# Designing a minibinder for a tetratricopeptide repeat protein

The target is a tetratricopeptide repeat protein from Planctomycetota, or possibly one domain of it. Its binding site is mostly helical, with a few loops, and mixes nonpolar and charged side chains.

Target sequence: MHARNSILRYLVPALSIGLLYLSTAGCSPSAEVKSQEDVTQGDEKLSEVDAMQRVEAVTDNDYSKMTQVDPNLKQEAMADYDKAIQEDPKNADAWYARGFAQLSHGDAMLKAVEDLTMAIDLKPDYAQAYLMRGRAYEALGDMVQAKADRAKALELQPGID

The starting binder has 63 residues and meets this site with two helices.

Starting sequence: MSERELVFIATNLAYFVYNRRMRRAERRGASPEERERIQQKFRDVLQPLREKMEEIEEEEEEQ

Modelled complex:
């Protein structure tokens, strides 16, 4: 029975492309581009319209809308971010996107800190990653680290918040 | 879920939306003026959320 061939679902146009182009300088512009495309796909599954409706629900004192995140779309977005990290582990934006999605659409604040820390290690001047890690630390009750990260974010980008 | 947690989550969602809008604008080569417009809209969204959090914190300090 040949009901499944998962290799073909992930077909790259040239199966041996890595062998043919390993020696070229600058190999991996496609890895960087694919990683960023997967970040974008994950971001698109986390609707900005739905997010802003929930923001407005809070400012309007109608909190019933705060729990209406589609868990399937959230899970699919997280898988896209996982794939982006696998495709280019040095893409600070991919680590940032996964950590930020945990903070904004999830409840895994320690995982958010871990991913945002990786983004900072890869890009030490990533002001937004410091700001979001500070918010994750705040949710964990570590106010010393939260304040330190917020201060660093403001130093790097005045007006970021 | 407490009111504090709901306001905290809403604030994170506002950062999520406006960080994405800014990154998209930067990829398009948006002018400094367009980037400042996005930032100002973000501040306008954040202000009521900060005010609500301050109110919650004041109430908690009174007791």
């Amino acid at each position: 029975m040949h009901a499944r061939n998962s290799i073909l679902r992930y077909l790259v146009p040239a199966l041996s492309i890595g062998l043919l182009y390993l020696s070229t300088a600058g190999c991996s512009p496609s890895a960087e581009v694919k990683s960023q495309e997967d970040v974008t796909q994950g971001d698109e599954k986390l609707s900005e319209v739905d997010a802003m409706q929930r923001v407005e629900a809070v400012t309007d004192n109608d909190y019933s809308k705060m729990t209406q995140v589609d868990p399937n779309l959230k899970q699919e977005a997280m898988a896209d971010y996982d794939k982006a990290i696998q495709e280019d582990p040095k893409n600070a934006d991919a680590w940032y996107a996964r950590g930020f999605a945990q903070l904004s659409h999830g409840d895994a604040m320690l995982k958010a800190v871990e991913d945002l820390t990786m983004a900072i290690d890869l890009k030490p001047d990533y002001a937004q990653a410091y700001l979001m890690r500070g918010r994750a630390y705040e949710a964990l009750g570590d106010m010393v680290q939260a304040k330190a990260d917020r201060a660093k974010a403001l130093e790097l980008q005045p007006g970021i918040d | 879920m407490s009111e504090r947690e709901l306001v905290f989550i809403a604030t994170n969602l506002a950062y999520f939306v406006y960080n994405r809008r800014m990154r998209r604008a930067e990829r398009r080569g948006a002018s400094p003026e367009e980037r400042e417009r996005i930032q100002q809209k973000f501040r306008d969204v954040l202000q009521p959320l900060r005010e609500k959090m301050e109110e919650i914190e004041e109430e908690e300090e009174e007791q």

Every structure and outcome here is computed, with binding effects predicted from modelled interfaces rather than measured. Each trial makes substitutions in the reference, the best binder so far, which at first is the starting design.

## Trial 1

What happens when R20I and R23N remove two positive charges from the binder's first helix?

Result: The pair is predicted to diminish binding and is set aside. Binder R20 forms a salt bridge with target E48 and hydrogen bonds to the backbone of target D43 and L46. Isoleucine still rests against D43 and E48 but can make neither kind of bond. Binder N23 loses arginine's faint contacts. This acidic patch probably prefers positive partners.

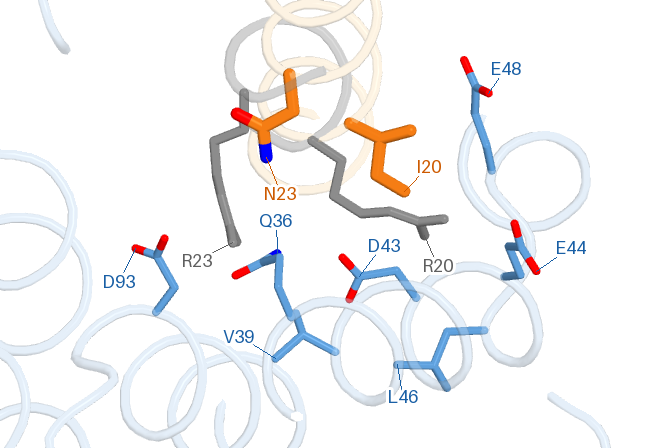
R20I and R23N beside target D43, L46, E48 and D93, with old side chains gray, new ones orange and target residues blue. In every panel, a dashed line is a polar contact in that particular model; the text goes by what most predictions agree on, which may be fewer bonds.

## Trial 2

How does the middle of the first helix respond to N12M and L13F?

Result: Computed binding goes down sharply, so the reference stays. Binder M12 touches target R135 but cannot reproduce asparagine's hydrogen bond to it. Binder F13 reaches target V69 while losing H105, and binder F8 loses its hold on target R135, E138 and A139. The bulkier pair may unseat the helix.

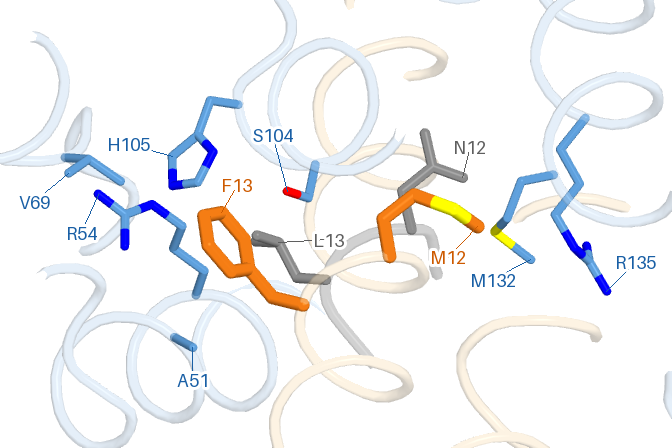
N12M and L13F near target R54, V69, H105 and R135.

## Trial 3

What follows from enlarging two first-helix aromatics with Y15W and F16W?

Result: The pair is predicted to be tolerated, without gain, and is not kept. Both tryptophans retain the old partners, with binder W15 adding target D161 and binder W16 adding target E48 and A51. Binder V7, F8 and Y18 lose contacts, which may offset those additions.

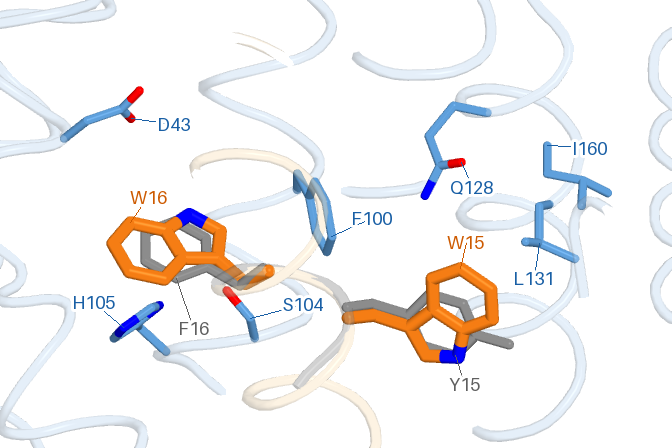
Y15W and F16W among target F100, S104, H105 and L131.

## Trial 4

How do V17M and R23N, both in the first helix, affect the design?

Result: They are expected to reduce affinity and are dropped. Binder M17 lies against target E48 and M52, just as valine does, while binder N23 finds no lasting partner. Trial 1 also contains R23N, making it a suspect, but it is never tested alone.

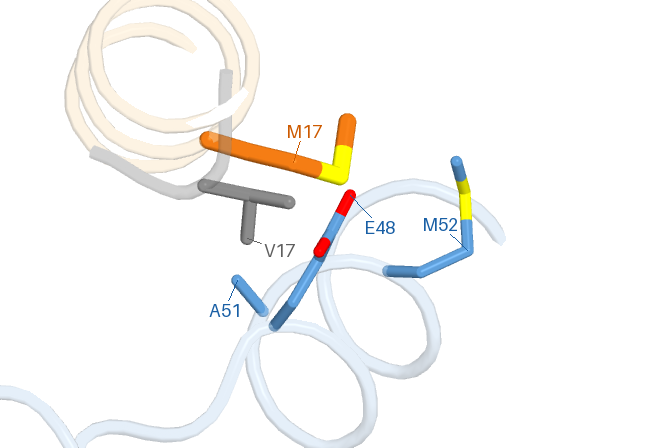
V17M beside target E48, A51 and M52.

## Trial 5

What if F8T and N12W swap large for small and small for large, one helical turn apart?

Result: The pair is predicted to be severely damaging and is discarded. No reliable bound arrangement emerges, so the new contacts are unknown. In the reference, binder F8 lies against target R135, E138 and A139, and binder N12 hydrogen-bonds to R135. Threonine may cover too little surface, while tryptophan may crowd a polar spot.

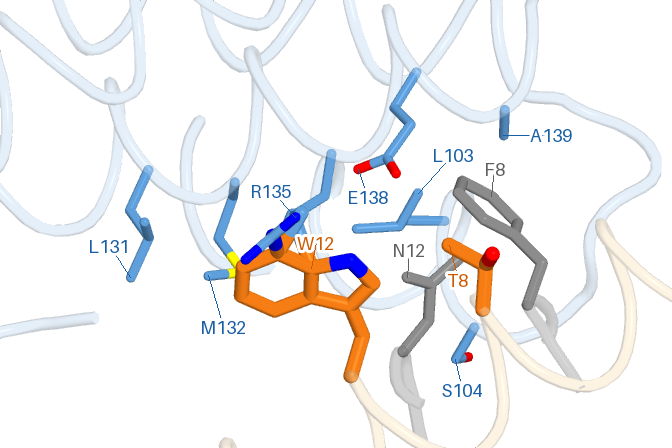
F8T and N12W near target L103, R135, E138 and A139.

## Trial 6

What do L6F and I9K do near the start of the first helix?

Result: They are predicted to boost binding, and this design becomes the reference. Binder F6 keeps leucine's contacts with target Y63 and M66 and adds T67. Binder K9 trades isoleucine's contact with target M66 for a hydrogen bond to the backbone of target G106. Lysine plausibly suits this loop, which also carries acidic D107. Farther along, binder R23 gains a hydrogen bond to target Y126.

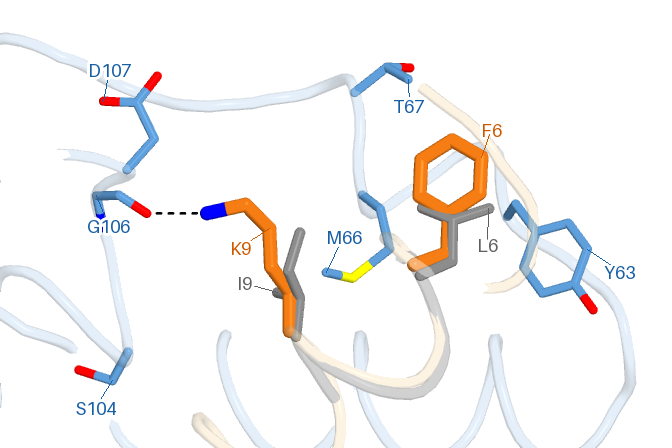
L6F and I9K with target Y63, M66, T67, G106 and D107.

## Trial 7

How does the first helix fare with F16W and N19D?

Result: The pair is expected to enhance affinity and joins the reference. Binder W16 retains target L46, F100, S104 and H105, and its wider ring also reaches D43, S47, E48 and A51. Binder D19 stays against target Y96 and F100 and gains a hydrogen bond to Y96, whose hydroxyl suits a carboxylate. Binder R20 exchanges its backbone hydrogen bonds for a salt bridge with target D43. Neither substitution can claim the gain alone.

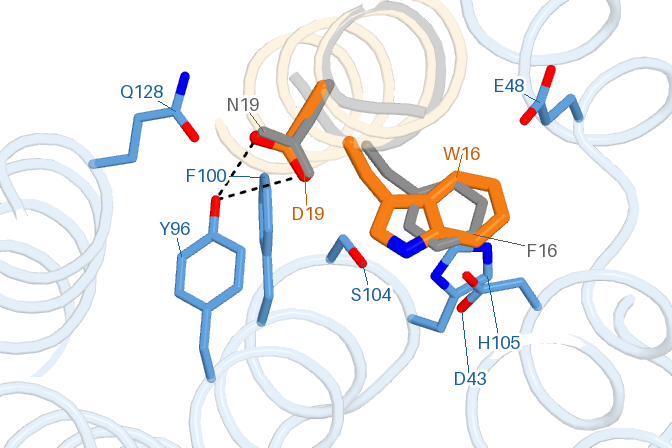
F16W and N19D among target D43, E48, Y96, F100 and H105.

## Trial 8

What is the effect of R35F and Q39E in the second helix?

Result: Computed binding holds level, and the reference stands. Binder position 35 has no stable partner with either side chain, and E39 loses only glutamine's glancing contact with target G159. A new salt bridge between binder K41 and target E56 brings no evident benefit.

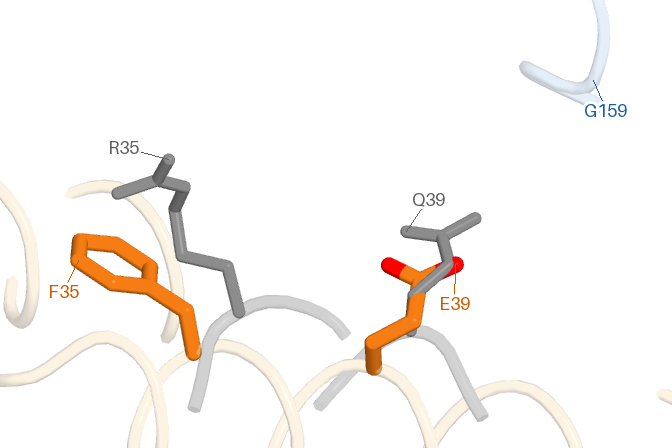
R35F and Q39E, with target G159.

## Trial 9

Does it matter where the first helix carries its tryptophan, as Y15W and W16F shift it by one position?

Result: The shift is predicted to diminish binding and is not adopted. Binder W15 gains target D161 but loses R135, while binder F16 gives up target D43, S47, E48 and A51. Binder R23 also lets go of target Y126. With trials 3 and 7, this suggests that tryptophan is more useful at position 16.

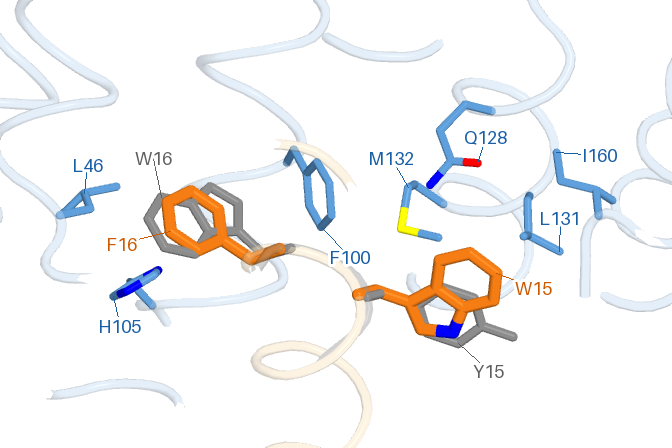
Y15W and W16F near target L46, F100, H105, L131 and M132.

## Trial 10

What about two conservative substitutions, S2T in the opening loop and R23K in the first helix?

Result: The pair is predicted to be tolerated, leaving the reference in place. Binder position 2 stays free of the target. Binder K23 keeps arginine's contact with target Y96 and hydrogen bond to Q128, but loses Y126 and the salt bridge to D93. Those lost contacts appear dispensable when a long, positive side chain remains.

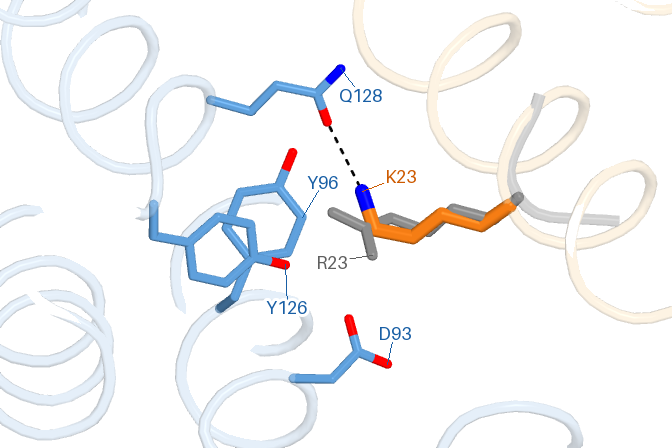
R23K beside target D93, Y96, Y126 and Q128.

## Trial 11

What happens when E26Q removes a negative charge from the first helix and Q39E adds one to the second?

Result: Expected affinity is about the same, and neither is kept. Binder position 26 has no steady partner before or after, and position 39 again loses its slight touch on target G159. Both probably lie too far out to matter.

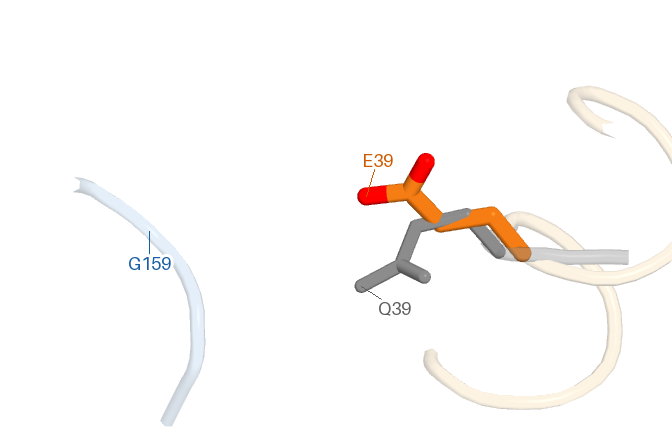
Q39E near target G159.

## Trial 12

How does the second helix take P32Q and R35F?

Result: Computed binding scarcely moves, so the reference remains. Neither binder position holds the target, before or after. Even a new aromatic ring seems to offer nothing without a surface to rest on.

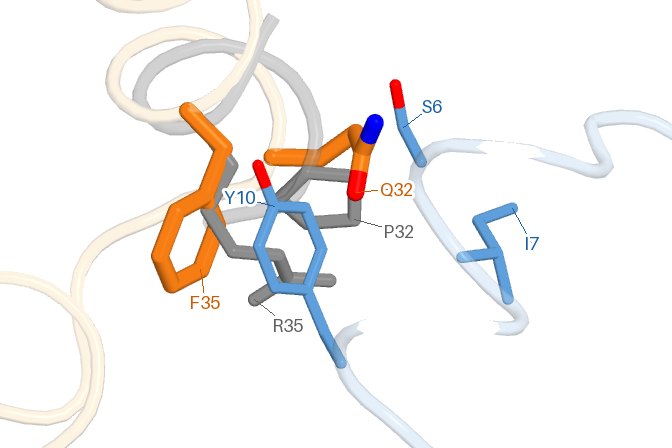
P32Q and R35F, with target S6, I7 and Y10.

## Trial 13

And if glutamine enters both helices, through E26Q and P32Q?

Result: The pair is predicted to be neutral and is left behind. Neither the old nor the new residues engage the target. As in trials 8 and 12, binder R23 stops lying against target Y126 at no apparent cost.

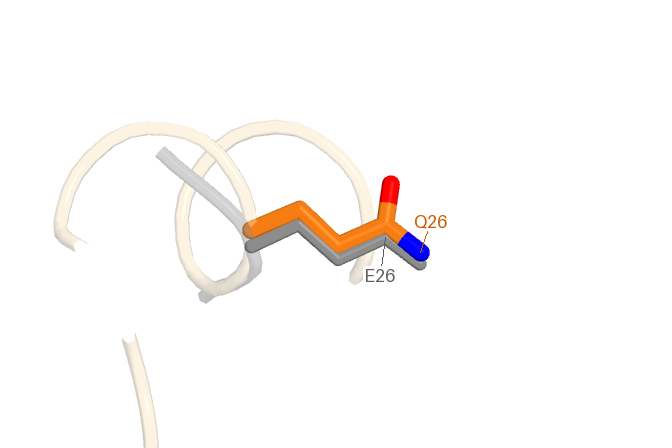
E26Q, with no target residue near enough to draw.

## Trial 14

What comes of neutralizing two first-helix glutamates with E5Q and E26Q?

Result: Predicted binding is essentially unchanged, as is the reference. Neither position has a lasting target contact in either form. The target has acidic patches, but removing negative charge away from the contact surface does not appear to help.

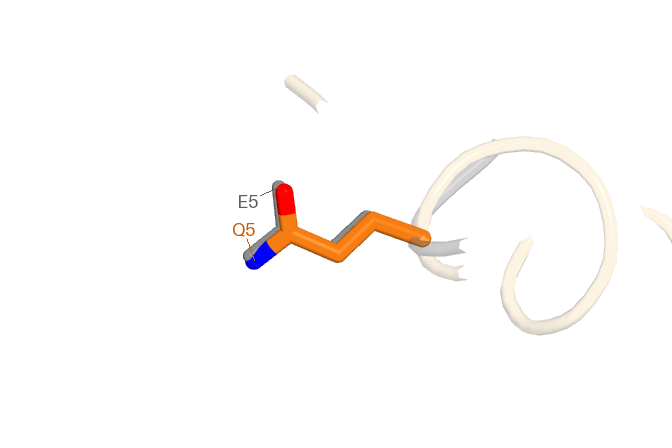
E5Q, with no target residue in drawing range.

## Trial 15

How does the first helix respond to trimming by F6A and Y18F?

Result: The pair is predicted to be tolerated but is not carried forward. Binder A6 keeps target Y63 and loses M66 and T67, while binder M1 picks up M66, perhaps compensating. Binder position 18 only grazes target M52, with or without its hydroxyl.

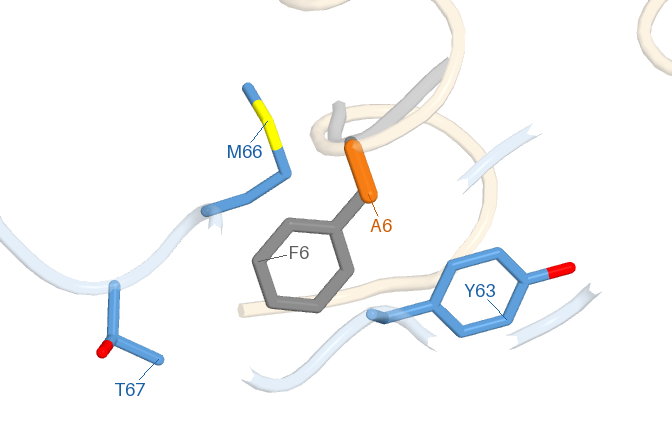
F6A beside target Y63, M66 and T67.

## Trial 16

What if the binder's opening loop takes S2T and its first helix takes the polar F6Q?

Result: Computed binding stays about level, and the reference holds. Binder T2, like serine, has no steady partner. Binder Q6 loses target M66 and T67 but hydrogen-bonds to Y63, which binder E3 releases. Position 6 seems permissive, hinting that I9K matters more than L6F in trial 6.

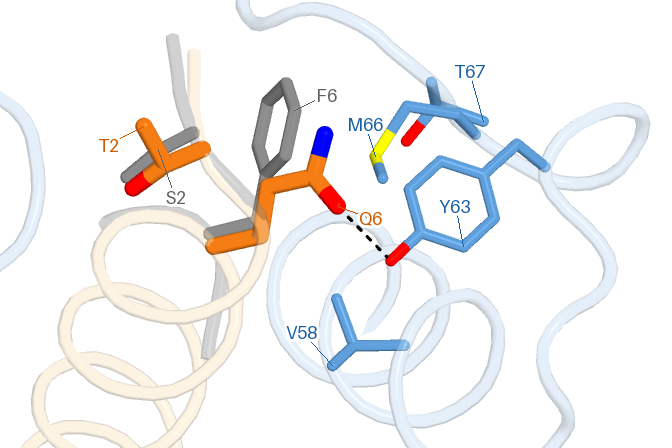
S2T and F6Q, with target V58, Y63, M66 and T67.

## Trial 17

What follows when L13T and V45N put a polar residue in each helix?

Result: They are expected to reduce affinity and are dropped. Binder L13 lies against target R54, M66, S104 and H105. The shorter threonine touches target A51 and V55 instead and hydrogen-bonds to the S104 backbone. Binder N45 only brushes target M52, against which valine fits closely. Lost nonpolar contact at either position could be responsible.

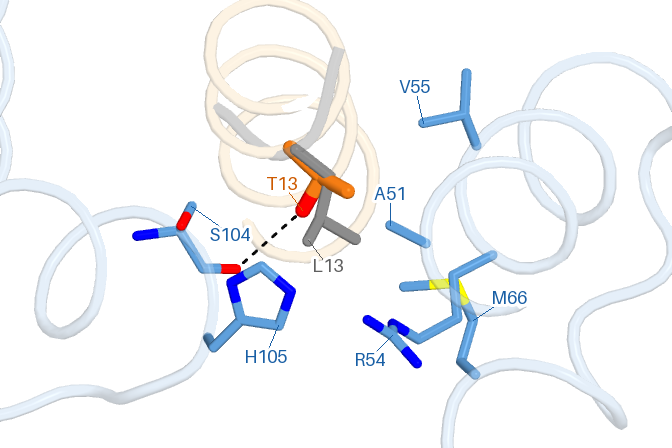
L13T among target A51, R54, V55, M66, S104 and H105.

## Trial 18

How do R50K and K52L affect the second helix?

Result: Expected affinity changes little, and neither is retained. Binder K50 hydrogen-bonds to the backbone of target D161, which arginine only skims. Binder L52 loses lysine's hydrogen bond to target N61 and sits loosely by V58 and T59. The effects may cancel, or both may be small.

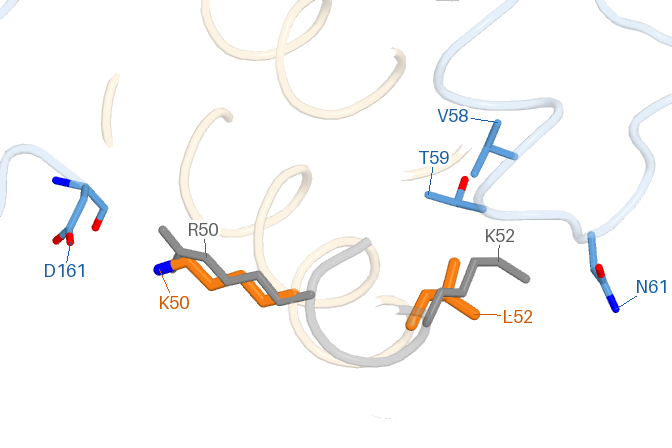
R50K and K52L near target V58, T59, N61 and D161.

## What this target wants

The best design comes from trial 7 and carries L6F, I9K, F16W and N19D. It is predicted to bind far better than the start, with a confidently modelled interface.

Final sequence: MSEREFVFKATNLAYWVYDRRMRRAERRGASPEERERIQQKFRDVLQPLREKMEEIEEEEEEQ

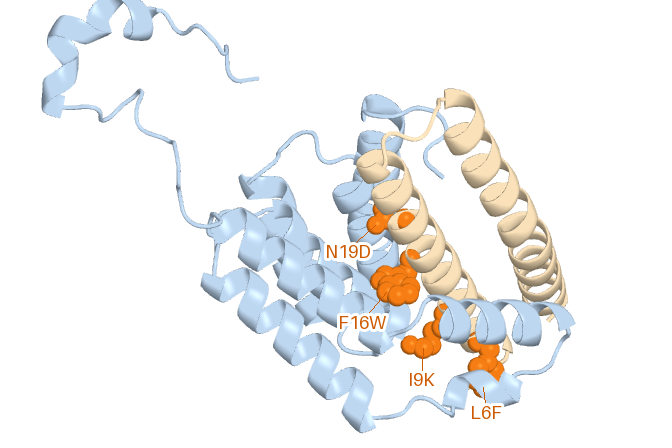
The final complex, with the target pale blue, the binder pale orange and side chains that differ from the start as orange spheres.

The predictions favor an interface carried by the binder's first helix, though paired substitutions leave individual contributions uncertain. Its nonpolar core uses binder F8 against target R135, E138 and A139, a medium-sized L13 by target H105, and the rings of Y15 and W16 against target F100 and its surroundings. In the second helix, binder V45 covers target M52.

Around that core, the predictions favor matched polar partners: binder K9 for target G106 and D107, a compact N12 for target R135, and D19 for target Y96. Long, positive side chains at binder positions 20, 21, 23 and 24 suit the acidic region around target D43, E48 and D93.

Binder positions 2, 5, 6, 18, 26, 32, 35, 39, 50 and 52 accept the substitutions tried with little predicted effect. The changes to avoid are those found in designs with lower computed binding: removing positive charge at 20 and 23, shifting tryptophan from 16 to 15, making 13 and 45 polar, and above all replacing N12 with a bulky residue while altering F8 or L13.